The target is the KEOPS complex Pcc1-like subunit from Halobacteria.

Target sequence: MARAHDAVLSFSFEDERRARIVERSVRPEVGQIAGDRTTASLDREGETVTVTVSADDLVALRAGINTWSTLVSVGERADAVATGRY

Starting nanobody (VHH), numbered sequentially along the chain: QVQLQESGGGLVQAGGSLRLSCAASGTTSSILLIGWYRQAPGKERELVAGILSGGSPGYADSVKSRFTISRDNAKNTVYLQMNSLKPEDTAVYYCAAITRRNLGELYWGQGTQVTVSS

Predicted complex (target, then binder):
Amino acid sequence: MARAHDAVLSFSFEDERRARIVERSVRPEVGQIAGDRTTASLDREGETVTVTVSADDLVALRAGINTWSTLVSVGERADAVATGRY
Amino acid sequence: QVQLQESGGGLVQAGGSLRLSCAASGTTSSILLIGWYRQAPGKERELVAGILSGGSPGYADSVKSRFTISRDNAKNTVYLQMNSLKPEDTAVYYCAAITRRNLGELYWGQGTQVTVSS
């Protein structure tokens, strides 16, 4: 059942490889958040990762937006050596 | 609620090493991200390193290759191994977590002082 409120968060990275790393780093969190007052879907197109946050009310929407912004910021800082970036 | 307790801070000479520990207790299954932030006097808290619930670590550029974050799930403890310490690393280090119960906010530990002398 669709929730009452949506937000689309778009994150652009320096190249497609970085965006793929971020996507893979944060994808497990989608399942961890689902089932509360908020849910998310995750997509990547080229160098852009998009998180669509859906929530039951505006308070939950704001919390979801802030949470995903923080999670993506950690994923963006993933170890480039371990991920083969360079 | 989640409770976070830091340990391992102290005074160390430049070039030295320290290992910080953050023991998590309470509803630890609700943790989405756990990691370390630091705050030097007069500055904002900044992310040092974090581990996402899926196991991916992330590091601030200023500490890459020198610091390593790891998690021991059996002990619900996150470690920060800090090598090649510099005076610029002097700060209060905070363990922090995002939990499902308070989305959008970080839970903070009490902080542990790390002082690196030249």

All structures described here, and all gains or losses in binding, are computational estimates and have not been measured.

Design 1 mutates glycine 104 to phenylalanine in the binder's CDR3, where the glycine backbone hydrogen-bonds to target Thr67. What this mutation does, according to the prediction, is reduce binding. The variant has no reliable docked position. A large ring may be hard to accommodate where the backbone lies so near the target helix. The starting sequence remains the parent.

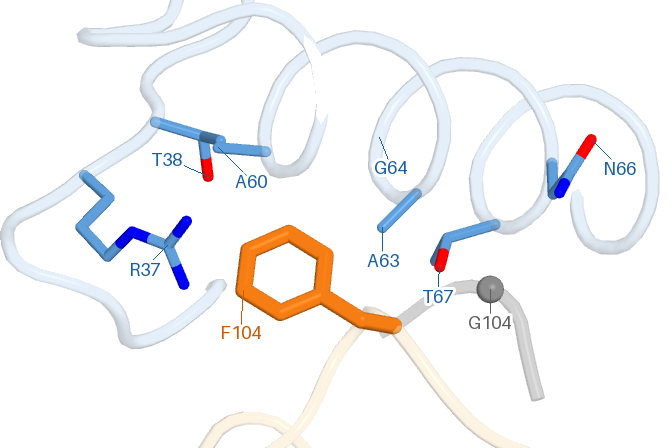
Glycine 104 to phenylalanine near target Ala63, Asn66 and Thr67, with the old side chain in gray, the new one in orange and target residues in blue. Dashes in these pictures mark polar contacts in a single prediction; the text goes by what most predictions agree on, which may be fewer bonds.

Design 2 combines leucine 32 to asparagine in CDR1 with glycine 58 to aspartate in CDR2. Leu32 packs against target Gln32 and Ile33, while Gly58 grazes target Val74, Arg77 and Ala78. In the presence of these mutations, predicted binding appears diminished. The binder cannot be placed with confidence. Either losing a hydrophobic side chain at 32 or crowding a charge into position 58 could be responsible, and neither mutation is kept.

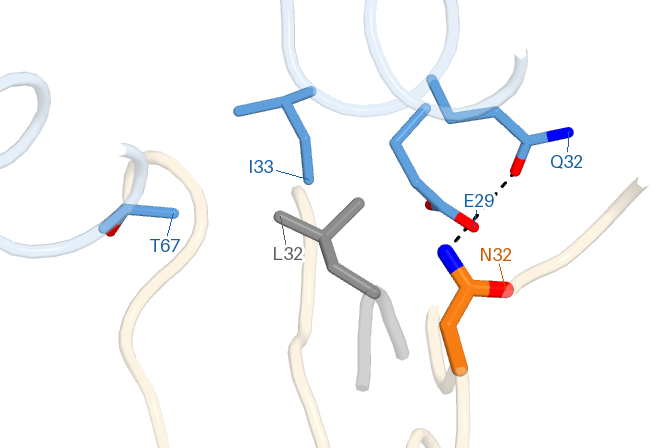
Leucine 32 to asparagine, with target Glu29, Gln32, Ile33 and Thr67.

Design 3 changes glycine 104 to leucine, again at the residue whose backbone bonds to target Thr67. The computed consequence is weakened binding, so the parent stands. No dependable complex emerges. Since an aliphatic side chain fares poorly as well, the difficulty probably lies in added bulk or lost backbone freedom more than in aromatic character.

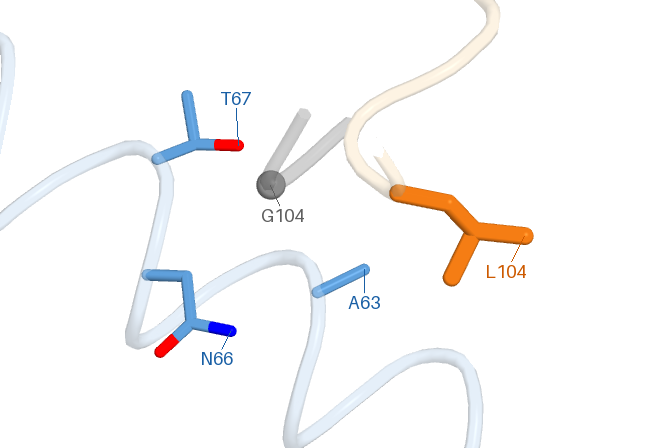
Glycine 104 to leucine, overlaid on the parent's pose beside target Ala63, Asn66 and Thr67.

Design 4 carries two CDR3 mutations, isoleucine 98 to methionine and arginine 100 to histidine. Ile98 rests on target Thr70, and Arg100 hydrogen-bonds to the backbone of target Gln32. Set against the parent, the variant shows superior predicted binding. Met98 reaches Thr67 as well as Thr70, His100 preserves the Gln32 bond, and the backbone of binder Gly54 gains a hydrogen bond to target Glu29. The flexible, unbranched methionine may follow the helix surface more closely, although its contribution cannot be separated from that of the histidine. This design becomes the parent.

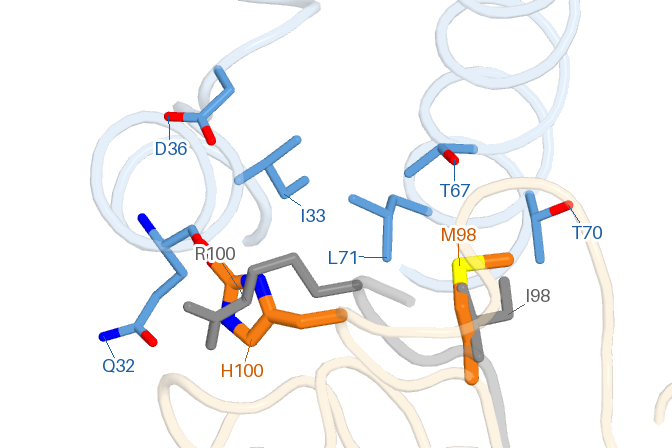
Isoleucine 98 to methionine and arginine 100 to histidine, with target Gln32, Ile33, Asp36, Thr67 and Thr70.

Design 5 pairs asparagine 102 to glutamate with glycine 104 to phenylalanine. Asn102, in CDR3, has no persistent contact with the target, whereas Gly104 holds the backbone bond to Thr67. The computed call for this pair is that binding is sharply down. The binding mode is unresolved, so the added charge cannot be judged apart from the added ring. Both are discarded.

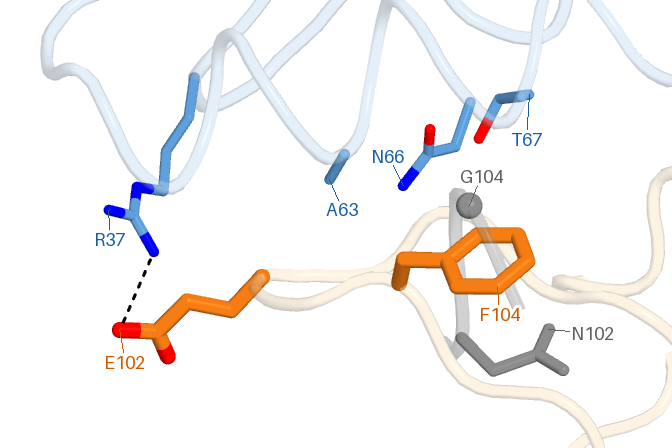
Asparagine 102 to glutamate and glycine 104 to phenylalanine, with target Arg37, Ala63, Asn66 and Thr67.

Design 6 makes glycine 104 to phenylalanine alone, replacing the partner of target Thr67 in a parent that now has Met98 and His100. In essence, the mutation greatly reduces modelled binding, and it is dropped. Once more no trustworthy pose is found. The phenylalanine is thus enough to produce a large predicted loss without Glu102.

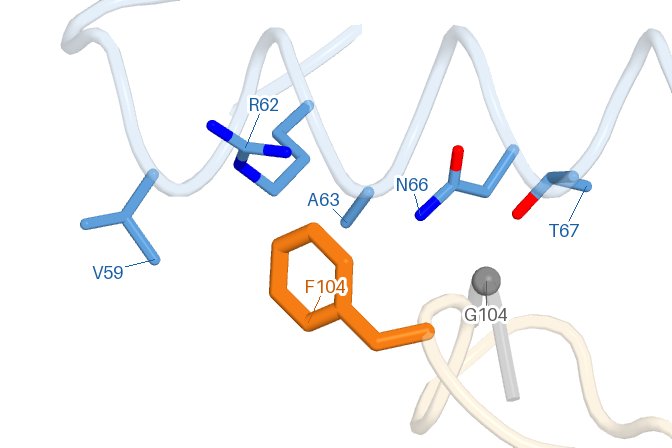
Glycine 104 to phenylalanine, superimposed on the parent's pose near target Arg62, Ala63, Asn66 and Thr67.

Design 7 alters CDR2 with serine 56 to asparagine and glycine 58 to methionine. Ser56 lies against target Ser25, and Gly58 lightly touches target Val74, Arg77 and Ala78. With both present, binding appears lower in the prediction. The placement of the binder is uncertain. The long methionine may find no room beside the end of the target helix, but the asparagine could also contribute. The parent is unchanged.

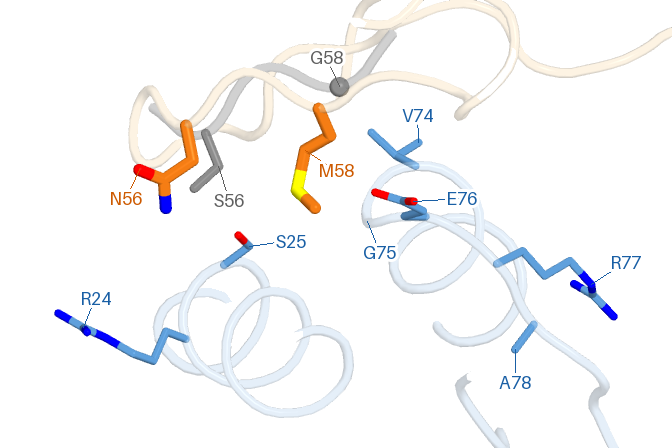
Serine 56 to asparagine and glycine 58 to methionine, with target Ser25, Val74, Arg77 and Ala78.

Design 8 reverts methionine 98 to isoleucine and adds glycine 104 to phenylalanine. Met98 packs on target Thr67 and Thr70, and Gly104 bonds to Thr67. The expected consequence is weaker binding, and the parent is retained. Ile98 touches only Thr70. Phe104 settles against target Ile33, Thr38, Ala63, Gly64 and Thr67 but lacks the backbone bond, and binder Leu103 shifts from Ile33 to Arg37 and Ala60. Farther away, binder Leu47 leaves target Val74, and binder Tyr59 loses its backbone bond to Arg77. The ring can evidently be housed, but perhaps only by disturbing the rest of the interface.

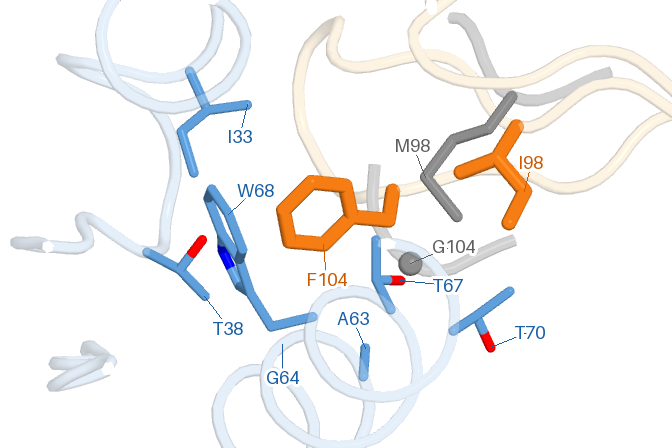
Methionine 98 to isoleucine and glycine 104 to phenylalanine, with the parent overlaid on the new pose near target Ile33, Thr38, Ala63, Thr67 and Thr70.

Design 9 mutates tyrosine 59 to valine in CDR2, where the tyrosine forms a backbone-to-backbone hydrogen bond with target Arg77. Compared with the parent, this variant is predicted to bind better. Val59 makes the same bond, so the contacts do not explain the gain. One possibility is that valine, which favors an extended backbone, helps hold this segment in position. The mutation is carried forward.

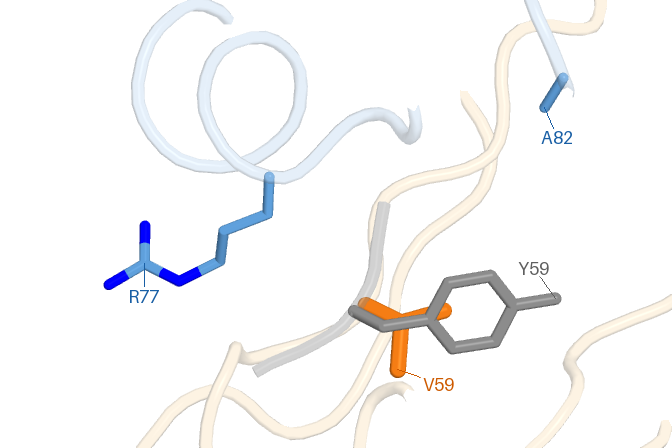
Tyrosine 59 to valine, with target Arg77 and Ala82.

Design 10 joins glycine 58 to leucine with leucine 103 to isoleucine. Gly58 skims target Val74, Arg77 and Ala78, and Leu103 in CDR3 makes only glancing contact with target Thr38, Ala63 and Thr67. Here the prediction is that binding is far down. No convincing pose is obtained. Bulk at 58 is the likelier cause, given the earlier designs mutated there, although branching next to the backbone at 103 may also matter. Neither mutation is retained.

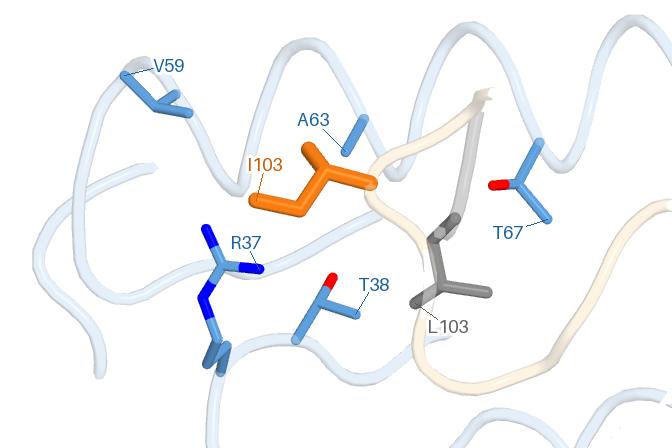
Leucine 103 to isoleucine, laid onto the parent's pose near target Arg37, Thr38, Ala63 and Thr67.

Design 11 introduces serine 56 to threonine and proline 57 to isoleucine in CDR2. Ser56 packs against target Ser25, and Pro57 just reaches target Ala78. What the pair does is boost predicted binding by a wide margin. Thr56 keeps the packing and adds a hydrogen bond to the Ser25 backbone, while Ile57 brushes Arg77 and Ala78. Binder Leu52 gives up its packing on target Val26 and Leu71. Threonine's methyl group may orient its hydroxyl, and removing proline may let the loop settle differently, but neither mutation is tested alone. Both enter the parent.

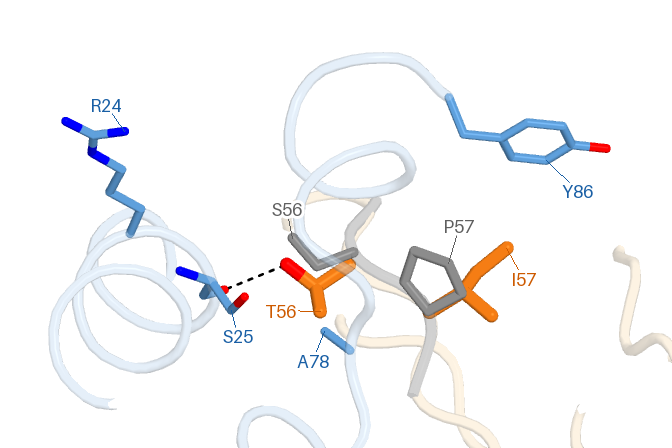
Serine 56 to threonine and proline 57 to isoleucine, with target Arg24, Ser25, Ala78 and Tyr86.

Design 12 applies asparagine 102 to glutamate and glycine 104 to phenylalanine to this parent. Asn102 still has no stable partner, and Gly104 still bonds to target Thr67. In the presence of the pair, computed binding appears greatly diminished. Glu102 lies close to target Asp36, where the like charges probably repel. Phe104 packs on Ala63 and Thr67, again without the backbone bond. Both mutations are set aside.

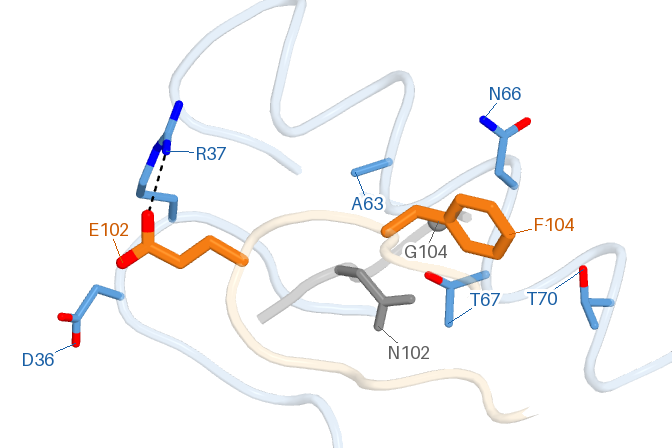
Asparagine 102 to glutamate and glycine 104 to phenylalanine, with target Asp36, Arg37, Ala63 and Thr67.

Design 13 couples asparagine 102 to glutamate with leucine 106 to histidine, at CDR3 positions that make no lasting target contact. The predicted consequence is weakened binding. Glu102 finds no partner, and His106 only grazes target Thr70. Binder Leu103 gains packing on Ile33 and Ala63, and the Thr56 bond moves from the backbone of Ser25 to its side chain. However, His100 loses its bond to target Gln32, and Leu52 comes away from Glu29. The mutations may therefore act indirectly, through loop shape. The parent is kept.

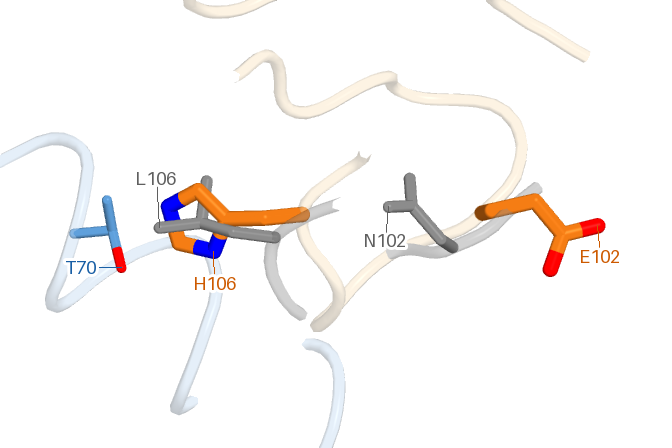
Asparagine 102 to glutamate and leucine 106 to histidine, with target Thr70.

Design 14 makes glycine 58 to leucine and glycine 104 to serine. Gly58 sits lightly against target Val74, Arg77 and Ala78, and Gly104 bonds to target Thr67. Set against the parent, the variant is far inferior in modelled binding and is not pursued. It yields no reliable complex. Both sites probably prefer glycine, but with Leu58 present, the tolerance for a small serine at 104 remains unknown.

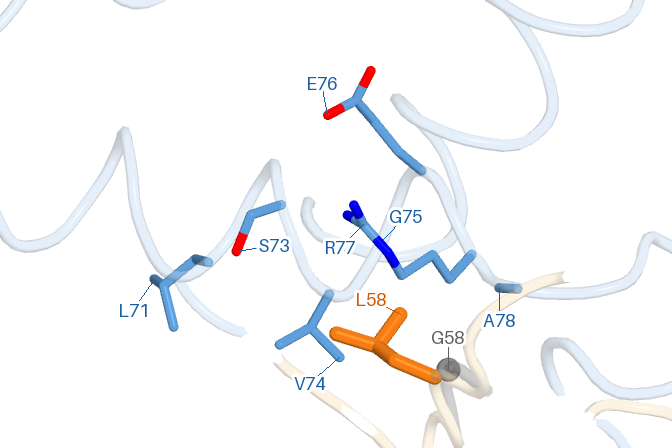
Glycine 58 to leucine, placed on the parent's pose near target Ser73, Val74, Arg77 and Ala78.

Design 15 combines leucine 32 to valine with leucine 103 to phenylalanine. In the parent, Leu32 packs on target Ile33 and Leu103 on target Asp36. The call from the prediction is that binding is down. Val32 still meets Ile33, while Phe103 moves off Asp36 to cover Ile33, Thr38, Ala63, Gly64 and Thr67. The broader contact does not account for the loss, though the ring may strain the loop or the shorter valine may pack less snugly. The parent stands.

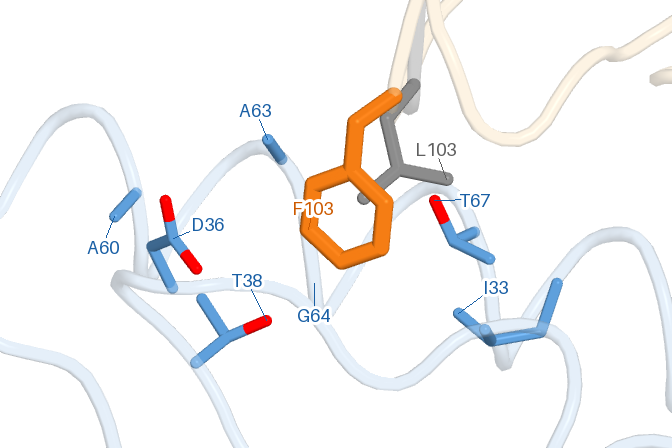
Leucine 103 to phenylalanine, with target Ile33, Asp36, Thr38, Ala63, Gly64 and Thr67.

Design 16 mutates leucine 32 to phenylalanine and isoleucine 57 to serine. Leu32 rests on target Ile33, and Ile57 lightly contacts target Arg77 and Ala78. Together, the mutations substantially reduce expected binding. Phe32 extends to Thr67 and Leu71 as well as Ile33, and Ser57 brushes Arg77, Ala78 and Asp79. Binder Leu33 gains packing on Thr70, and binder Leu47 gains packing on Ser73 and a backbone bond to Arg77. These additions leave the decline unexplained, although the ring may displace the binder or serine may support CDR2 less well. Neither mutation is adopted.

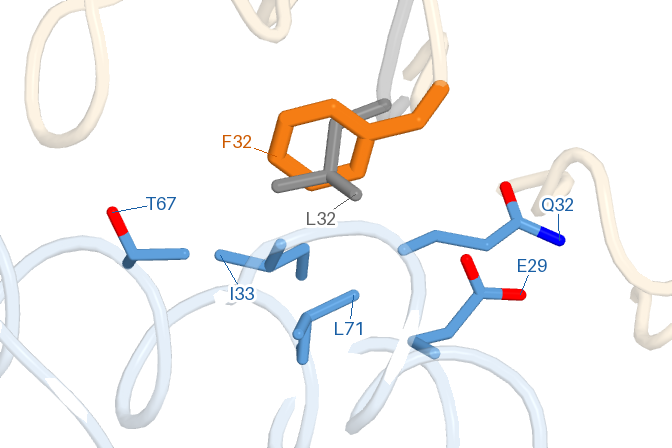
Leucine 32 to phenylalanine, with target Glu29, Gln32, Ile33, Thr67 and Leu71.

The best overall is design 11, which has a confidently modelled interface and much better predicted binding than the starting nanobody. It differs from the start by Thr56, Ile57, Val59, Met98 and His100.

Final sequence: QVQLQESGGGLVQAGGSLRLSCAASGTTSSILLIGWYRQAPGKERELVAGILSGGTIGVADSVKSRFTISRDNAKNTVYLQMNSLKPEDTAVYYCAAMTHRNLGELYWGQGTQVTVSS

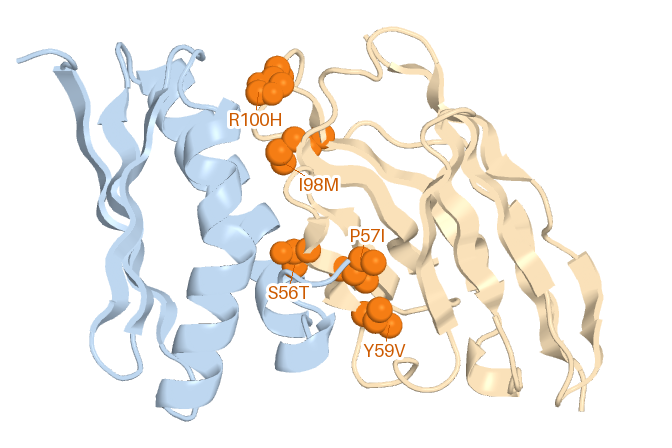
The whole final complex, with the target in pale blue, the binder in pale orange and side chains that differ from the start as orange spheres.

The predictions favor a binder that lays medium-sized hydrophobic side chains along the target helices. Binder Leu32 covers target Ile33, binder Leu33, Leu47 and Leu52 gather around Val74, and Met98 spans Thr67 and Thr70. Hydrogen bonds, many involving backbone, appear to anchor this packing. Binder Ser53 and Gly54 engage target Glu29, Thr56 reaches the Ser25 backbone, and Val59 and Lys64 bond to the Arg77 backbone. In CDR3, His100 bonds to target Gln32 and Asp36, Leu103 rests on Asp36, and Gly104 bonds to Thr67. In CDR2, the favored side chains are the beta-branched threonine, isoleucine and valine at 56, 57 and 59.

The predictions also favor keeping glycine at 104 and probably at 58, although 58 is only ever mutated alongside another position. They argue against glutamate at 102, which can approach target Asp36, and against replacing leucine at 32 or 103, again on the evidence of paired mutations. Aromatic rings at 32, 103 or 104 can touch more of this target, yet every design carrying one is predicted to bind less well than its parent.